Target, a DUF1330 domain-containing protein from Pseudomonadota (possibly a single domain of it): MSAYVVFLRERTLDAGELDTYAKEAPAAREGHDLTPLAFYDDFEVLEGPTIEGGVILRFPDMQAARAWYHSPAYQAARAHRFKGAEYRVVLLDGIDAPPAA

Starting nanobody (VHH), numbered sequentially along the chain: QVQLVESGGGSVQAGGSLRLSCAASGSKIDDYLMAWFRQAPGKGREGVAVIIFGRPQLDAVKGRFTISQDNAKNTLYLQMNSLKPEDTAMYYCAAGLLDGPRLRYSEPESYNYWGQGTQVTVSS

Co-folded model of the target and the binder:
């Protein structure tokens, strides 16, 4: 079943580090089967604390999501994201079948 | 660092069509938020069309313009159909970093790199 990684950016700490993350993250996607479904832009907080934006990434399964997240390229980029902002990031197992290619 | 050069502007009668091109160098455009903006005399820059991860967003002209990109040629396009005199403006290609501090697709402040623009003039 599809898997979803959800990012909620709670607070920016260092815009320069987020810039570095933005430059490195594209290379970390190479070789991984992921599909962005929401990527910042407009949002509305319906309940709970304020966020600054969010991202939803779809993967073919939980194993594919973990392979991307723990890849050396993504871990290197992630170091800059950790310095650049406070996020809540979760991996969710979906109940839907992956879309046909 | 990406460099952007627009082409394809010109003069056309109302109802006509034009296709704008934006040749990119220095980086792959599929790694960026890509957009076309326009600026008429005396007005601010207005977002016209946006493409992210190969998916068009923003419909400022109610389906008359189509944004696309050719990753093999590293080129962004704007197909402009059913042109009207109010479409007369300088048209700019823009590229924004993904995952930036505050990303709003229609806002010029979300874009880090800009072309010099190409003029489109639509006569009645």
């Amino acid at each position: 079943m599809s898997a979803y990684v959800v990012f909620l950016r709670e607070r920016t700490l260092d815009a320069g580090e987020l810039d570095t993350y933005a430059k490195e993250a594209p290379a970390a996607r190479e070789g991984h089967d992921l599909t962005p479904l929401a990527f910042y832009d407009d949002f509305e907080v319906l309940e709970g604390p304020t966020i600054e934006g969010g991202v939803i990434l779809r993967f073919p399964d939980m194993q594919a999501a973990r392979a991307w997240y723990h890849s050396p390229a993504y871990q290197a980029a992630r170091a800059h994201r950790f310095k650049g902002a406070e996020y809540r990031v979760v991996l969710l197992d979906g109940i839907d079948a992956p879309p046909a290619a | 660092q990406v460099q952007l050069v627009e082409s394809g502007g010109g003069s056309v009668q109302a109802g006509g069509s034009l296709r704008l091109s934006c040749a990119a160098s220095g980086s792959k455009i599929d790694d960026y938020l890509m957009a076309w903006f326009r600026q008429a005399p005396g007005k601010g820059r207005e977002g016209v069309a946006v493409i992210i991860f190969g998916r068009p967003q923003l419909d400022a002209v109610k389906g008359r313009f189509t944004i696309s990109q050719d990753n093999a040629k590293n080129t962004l396009y704007l197909q402009m159909n059913s042109l009207k005199p109010e479409d007369t403006a300088m048209y700019y290609c823009a590229a924004g970093l993904l995952d930036g501090p505050r990303l709003r697709y229609s806002e010029p402040e979300s874009y880090n790199y800009w072309g010099q623009g190409t003029q489109v003039t639509v006569s009645s």

All structures and binding changes here are computed predictions, and none is confirmed by measurement.

## Step 1: L97->I

Bottom line on L97->I: much poorer predicted binding than the starting design. In CDR3, leucine packs against K23 on a target helix, but with isoleucine the model cannot place the binder reliably. The two are equal in size, so branching next to the backbone may be what disturbs the loop. The starting design remains the running best.

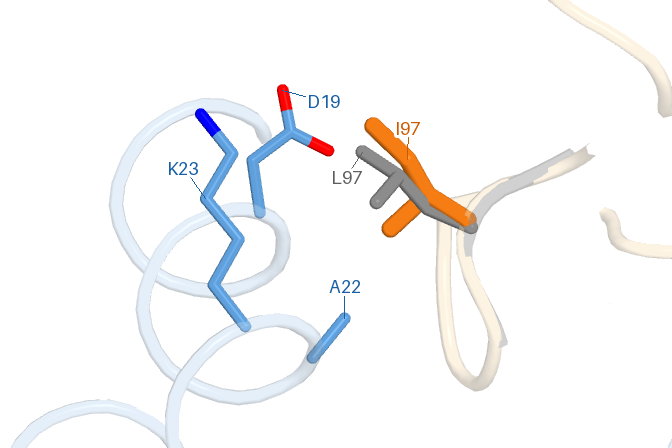
L97->I near target D19, A22 and K23, with the old side chain in gray, the new one in orange and target residues in blue. Each close-up shows one of several predicted models, with close polar atoms joined by dashes; the discussion ignores those that don't recur across predictions.

## Step 2: L98->W

If L98->W were made, binding would probably be severely compromised. This CDR3 leucine rests against F39 on a target strand, and the tryptophan version has no trustworthy docked structure. Both side chains are hydrophobic, which suggests that the larger indole lacks room. L98 stays.

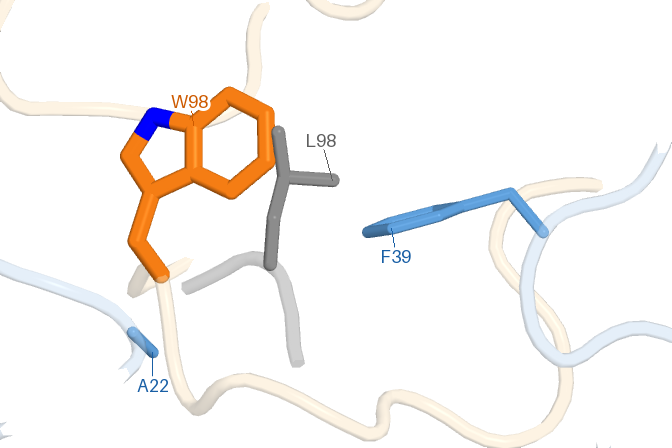
L98->W beside target A22 and F39.

## Step 3: R104->H

According to the prediction, R104->H makes the binder worse at holding the target. The CDR3 arginine lies against target D41, whereas histidine packs against and hydrogen-bonds to target D42. Binder L97 and D99 gain contacts with target A22 and A25, but G100 loses its backbone hydrogen bond to target R9, and L103 lets go of target Y40 and D41. A shorter, mostly neutral side chain seems a poorer match for this acidic loop, and R104 stays.

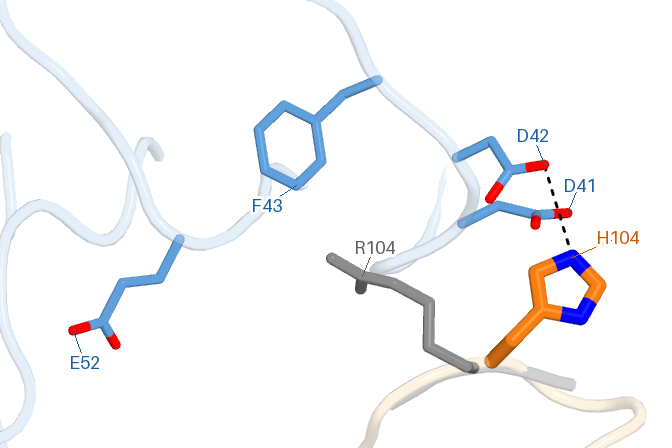
R104->H near target D41 and D42.

## Step 4: L103->S

Bottom line on L103->S: far poorer predicted binding. L103, in CDR3, packs against target Y40 and forms a backbone-to-backbone hydrogen bond with target D41. With serine, no dependable binding mode emerges. Serine could in principle make the same backbone bond, so the missing hydrophobic side chain is the likelier cause. The edit is dropped.

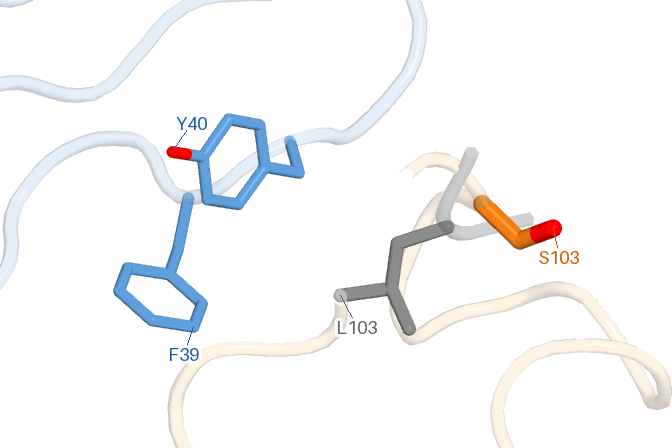
L103->S beside target F39 and Y40.

## Step 5: P101->Y

If P101->Y were made, binding would probably suffer badly. The CDR3 proline sits against target A15 and L18, and its backbone hydrogen-bonds to target R9. The tyrosine version cannot be docked with confidence, leaving no contacts to explain the result. The running best is unchanged.

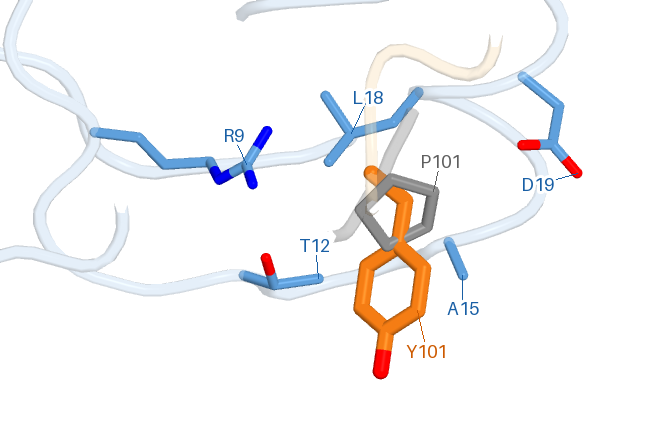
P101->Y near target R9, A15 and L18.

## Step 6: D99->G

According to the prediction, D99->G makes the binder better at holding the target. This CDR3 aspartate is pressed among target Y21, A22, F39 and Y40, largely nonpolar surroundings for a charge. Glycine gives up that packing and makes a backbone hydrogen bond to target R9.

Binder F53 gains contact with target R29, and Y105 with target Y40, while I52 and Y105 lose their contacts with target F39. Removing the side chain probably avoids burying a carboxylate and lets the backbone settle against the target. The edit enters the running best.

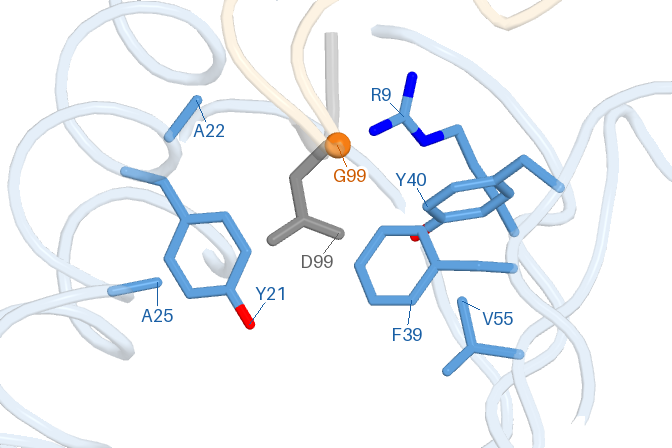
D99->G among target R9, Y21, A22, F39 and Y40.

## Step 7: F53->S

Bottom line on F53->S: predicted binding falls far below the running best. The CDR2 phenylalanine spans target R29, P36 and F39, while serine reaches only P36. Binder R55 also ends up near the like charge of target R58. A small polar group apparently cannot replace a broad ring on this patch, so F53 stays.

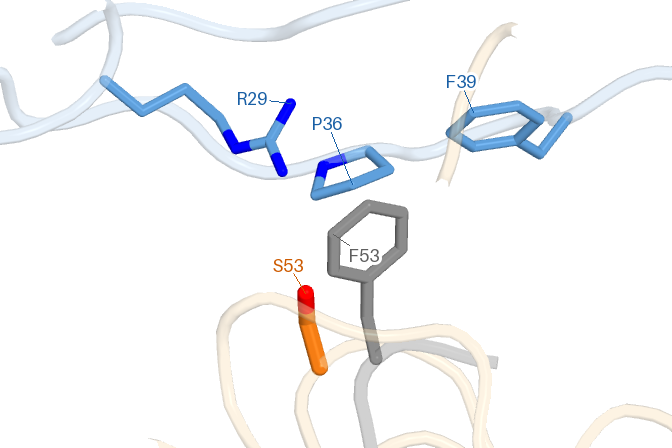
F53->S facing target R29, P36 and F39.

## Step 8: R104->N

If R104->N were made, binding would probably be compromised. In the running best, this CDR3 arginine forms a salt bridge with target D42, and asparagine makes no lasting contact. Binder Y105 regains its hydrogen bond to the target F39 backbone, but both L103 and Y105 lose backbone bonds to target D41, and F53 leaves target R29. As with histidine, the loss of reach and positive charge seems to loosen the neighbors too. R104 is kept.

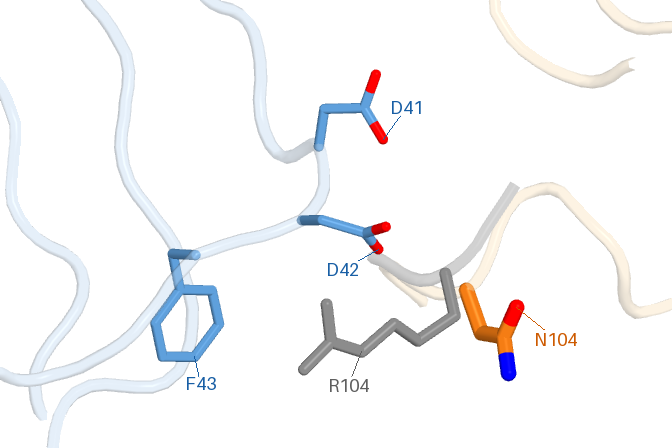
R104->N near target D41 and D42.

## Step 9: G100->Q

According to the prediction, G100->Q makes the binder much worse at holding the target. Glycine at this CDR3 position hydrogen-bonds through its backbone to target R9. With glutamine, the binder's placement becomes uncertain. The loop may have no space for a side chain here, or may need a backbone shape that glycine adopts most easily. The edit is not kept.

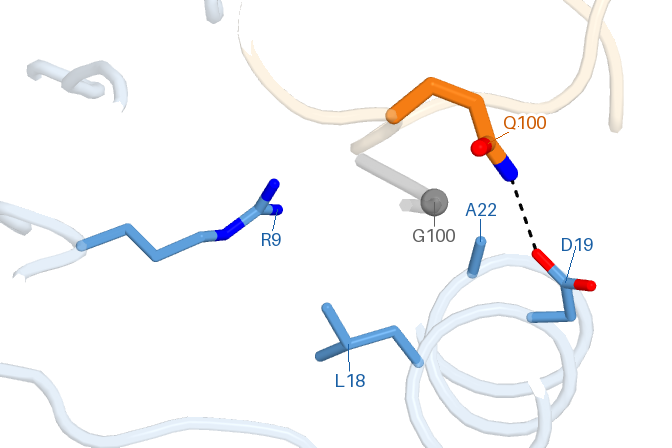
G100->Q near target R9, L18, D19 and A22.

## Step 10: P101->I

Bottom line on P101->I: much poorer predicted binding. In the running best, this CDR3 proline packs against A15, L18 and D19 on a target helix. Isoleucine keeps A15 and picks up target T12, but leaves L18 and D19. Binder I52 regains target F39, and L103 loses target E52. Isoleucine seems to give up the helix contacts for too little in return, so hydrophobicity alone is probably not enough. The running best is unchanged.

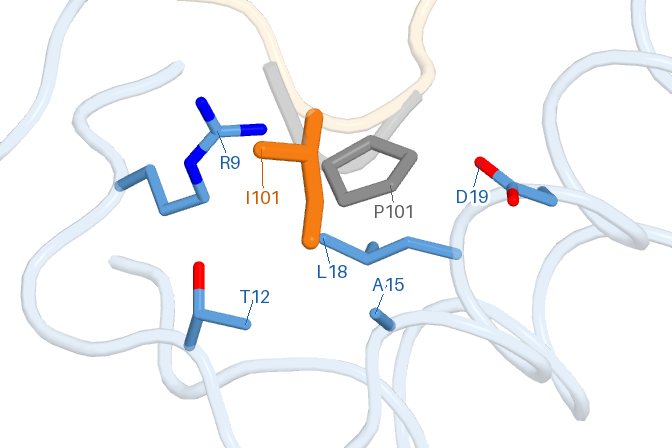
P101->I beside target T12, A15, L18 and D19.

## Step 11: Q57->K

If Q57->K were made, binding would probably be improved. The CDR2 glutamine has no stable contact with the target, whereas lysine forms a salt bridge with target D41. Binder R104 now pairs with D41 as well, I52 packs against target F39, and Y105 hydrogen-bonds to the F39 backbone. An extra positive charge plausibly suits the acidic loop and steadies the contacts around it. Q57->K joins D99->G in the running best.

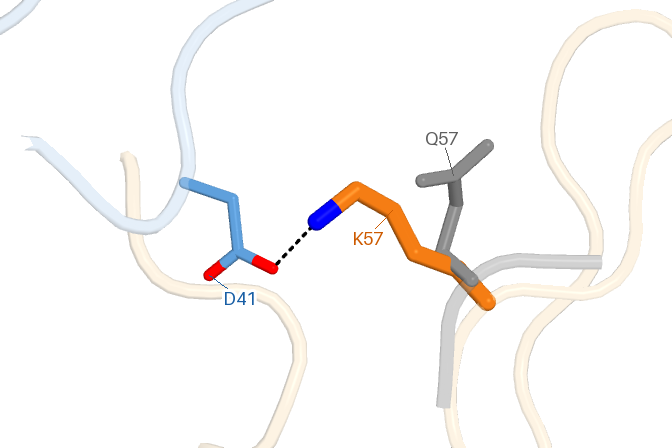
Q57->K beside target D41.

## Step 12: L103->P

According to the prediction, L103->P makes the binder worse at holding the target. The CDR3 leucine now packs against target R9, Y40 and E52. Proline keeps Y40 and the backbone hydrogen bond with target D41, but no longer reaches R9 or E52. Binder K57 gains packing against D41, while R104 loses both its packing and its salt bridge there. Together with serine, this suggests that the position needs leucine's hydrophobic reach. L103 stays.

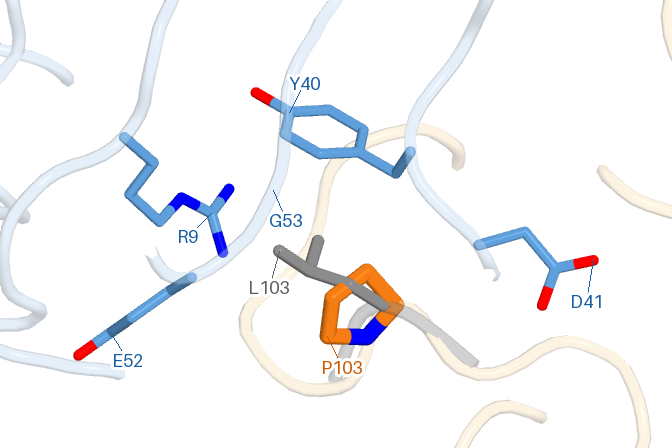
L103->P near target R9, Y40, D41 and E52.

## Step 13: G99->L

Bottom line on G99->L: a large drop in predicted binding. Leucine at this CDR3 position packs against target A22 but forfeits glycine's backbone hydrogen bond to target R9. Binder R104 gains a hydrogen bond to the target D41 backbone, while P101 loses target D19 and L103 loses target R9 and E52. Since both aspartate and leucine fare worse than glycine, bulk is probably a problem here whatever the charge. G99 is kept.

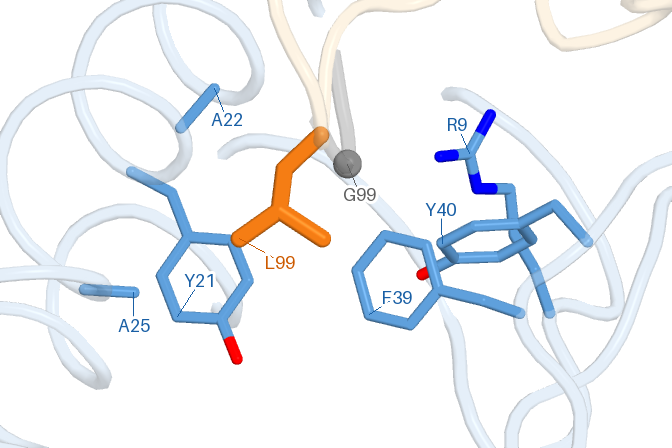
G99->L among target R9, Y21, A22, F39 and Y40.

## Step 14: Y105->T

If Y105->T were made, binding would probably be badly compromised. The CDR3 tyrosine hydrogen-bonds to the target F39 backbone, packs against target D41 and bonds to D41 through its own backbone. Threonine keeps the D41 contacts and adds a hydrogen bond there, but loses F39. Binder R104 also loses its hold on D41, and L103 loses target E52. The long phenol side chain likely ties this region together in a way a short alcohol cannot. The edit is dropped.

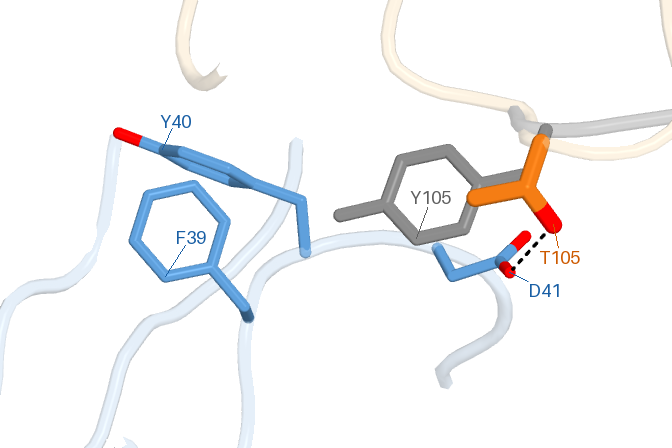
Y105->T beside target F39, Y40 and D41.

## Step 15: G100->S

According to the prediction, G100->S makes the binder worse at holding the target. Serine only grazes target R9 and D19, and the CDR3 glycine's backbone hydrogen bond to R9 is gone. Binder L97 gains target D19 and R104 bonds to the target D41 backbone, but P101 loses D19 and L103 loses target R9 and E52. Even a small side chain appears to shift the loop, in keeping with the glutamine result. G100 stays.

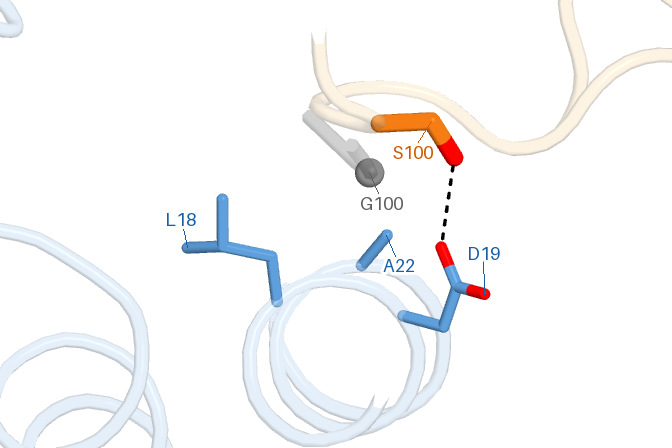
G100->S near target L18, D19 and A22.

## Step 16: P101->F

Bottom line on P101->F: improved predicted binding. Proline packs against target A15, L18 and D19. Phenylalanine instead packs against target T12 and A15, and its backbone hydrogen-bonds to target R9 and D19. Binder L97 gains D19, while L103 loses target E52.

Isoleucine reaches the same T12 and A15 without those backbone bonds, so the bonds may account for the gain. Tyrosine differs only by a hydroxyl yet fares far worse. It was tried before D99->G and Q57->K, so either the hydroxyl or the surrounding design could be responsible. P101->F enters the running best.

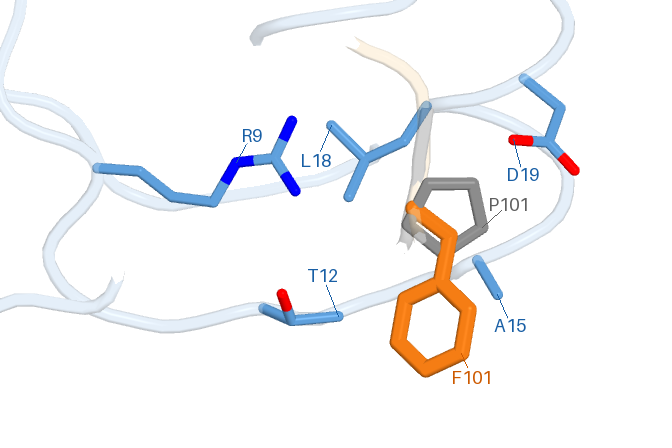
P101->F beside target R9, T12, A15 and D19.

## The overall best design

The overall best carries Q57->K/D99->G/P101->F: QVQLVESGGGSVQAGGSLRLSCAASGSKIDDYLMAWFRQAPGKGREGVAVIIFGRPKLDAVKGRFTISQDNAKNTLYLQMNSLKPEDTAMYYCAAGLLGGFRLRYSEPESYNYWGQGTQVTVSS

Its interface is modelled with confidence, and it is predicted to bind far better than the starting design.

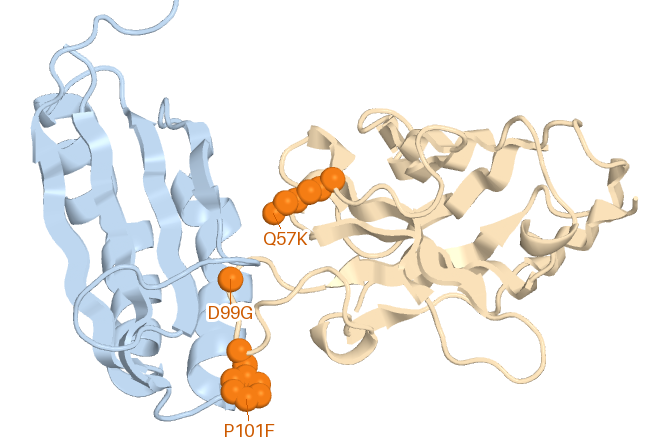
The final complex, with the target in pale blue, the binder in pale orange and the side chains that differ from the start as orange spheres.

## What this target wants

The predictions favor a CDR3 that presents its backbone to target R9. That means glycine at binder positions 99 and 100, where every side chain tried does worse. At 101 they favor phenylalanine, which lies against target T12 and A15, although isoleucine and tyrosine fare poorly in earlier designs.

Around target F39 and Y40, they favor well-fitted hydrophobic side chains: the ring of binder F53 and the leucines at 98 and 103. Binder L97 likewise suits the helix at target D19 and K23. Avoid shrinking 53 or 103, enlarging 98 to tryptophan, or swapping 97 for isoleucine.

At the acidic loop of target D41 and D42, they favor long, positive side chains, namely binder K57 and R104, with Y105 linking D41 to the target F39 backbone. Avoid shorter, neutral replacements here, since even those that add a hydrogen bond are predicted to weaken binding.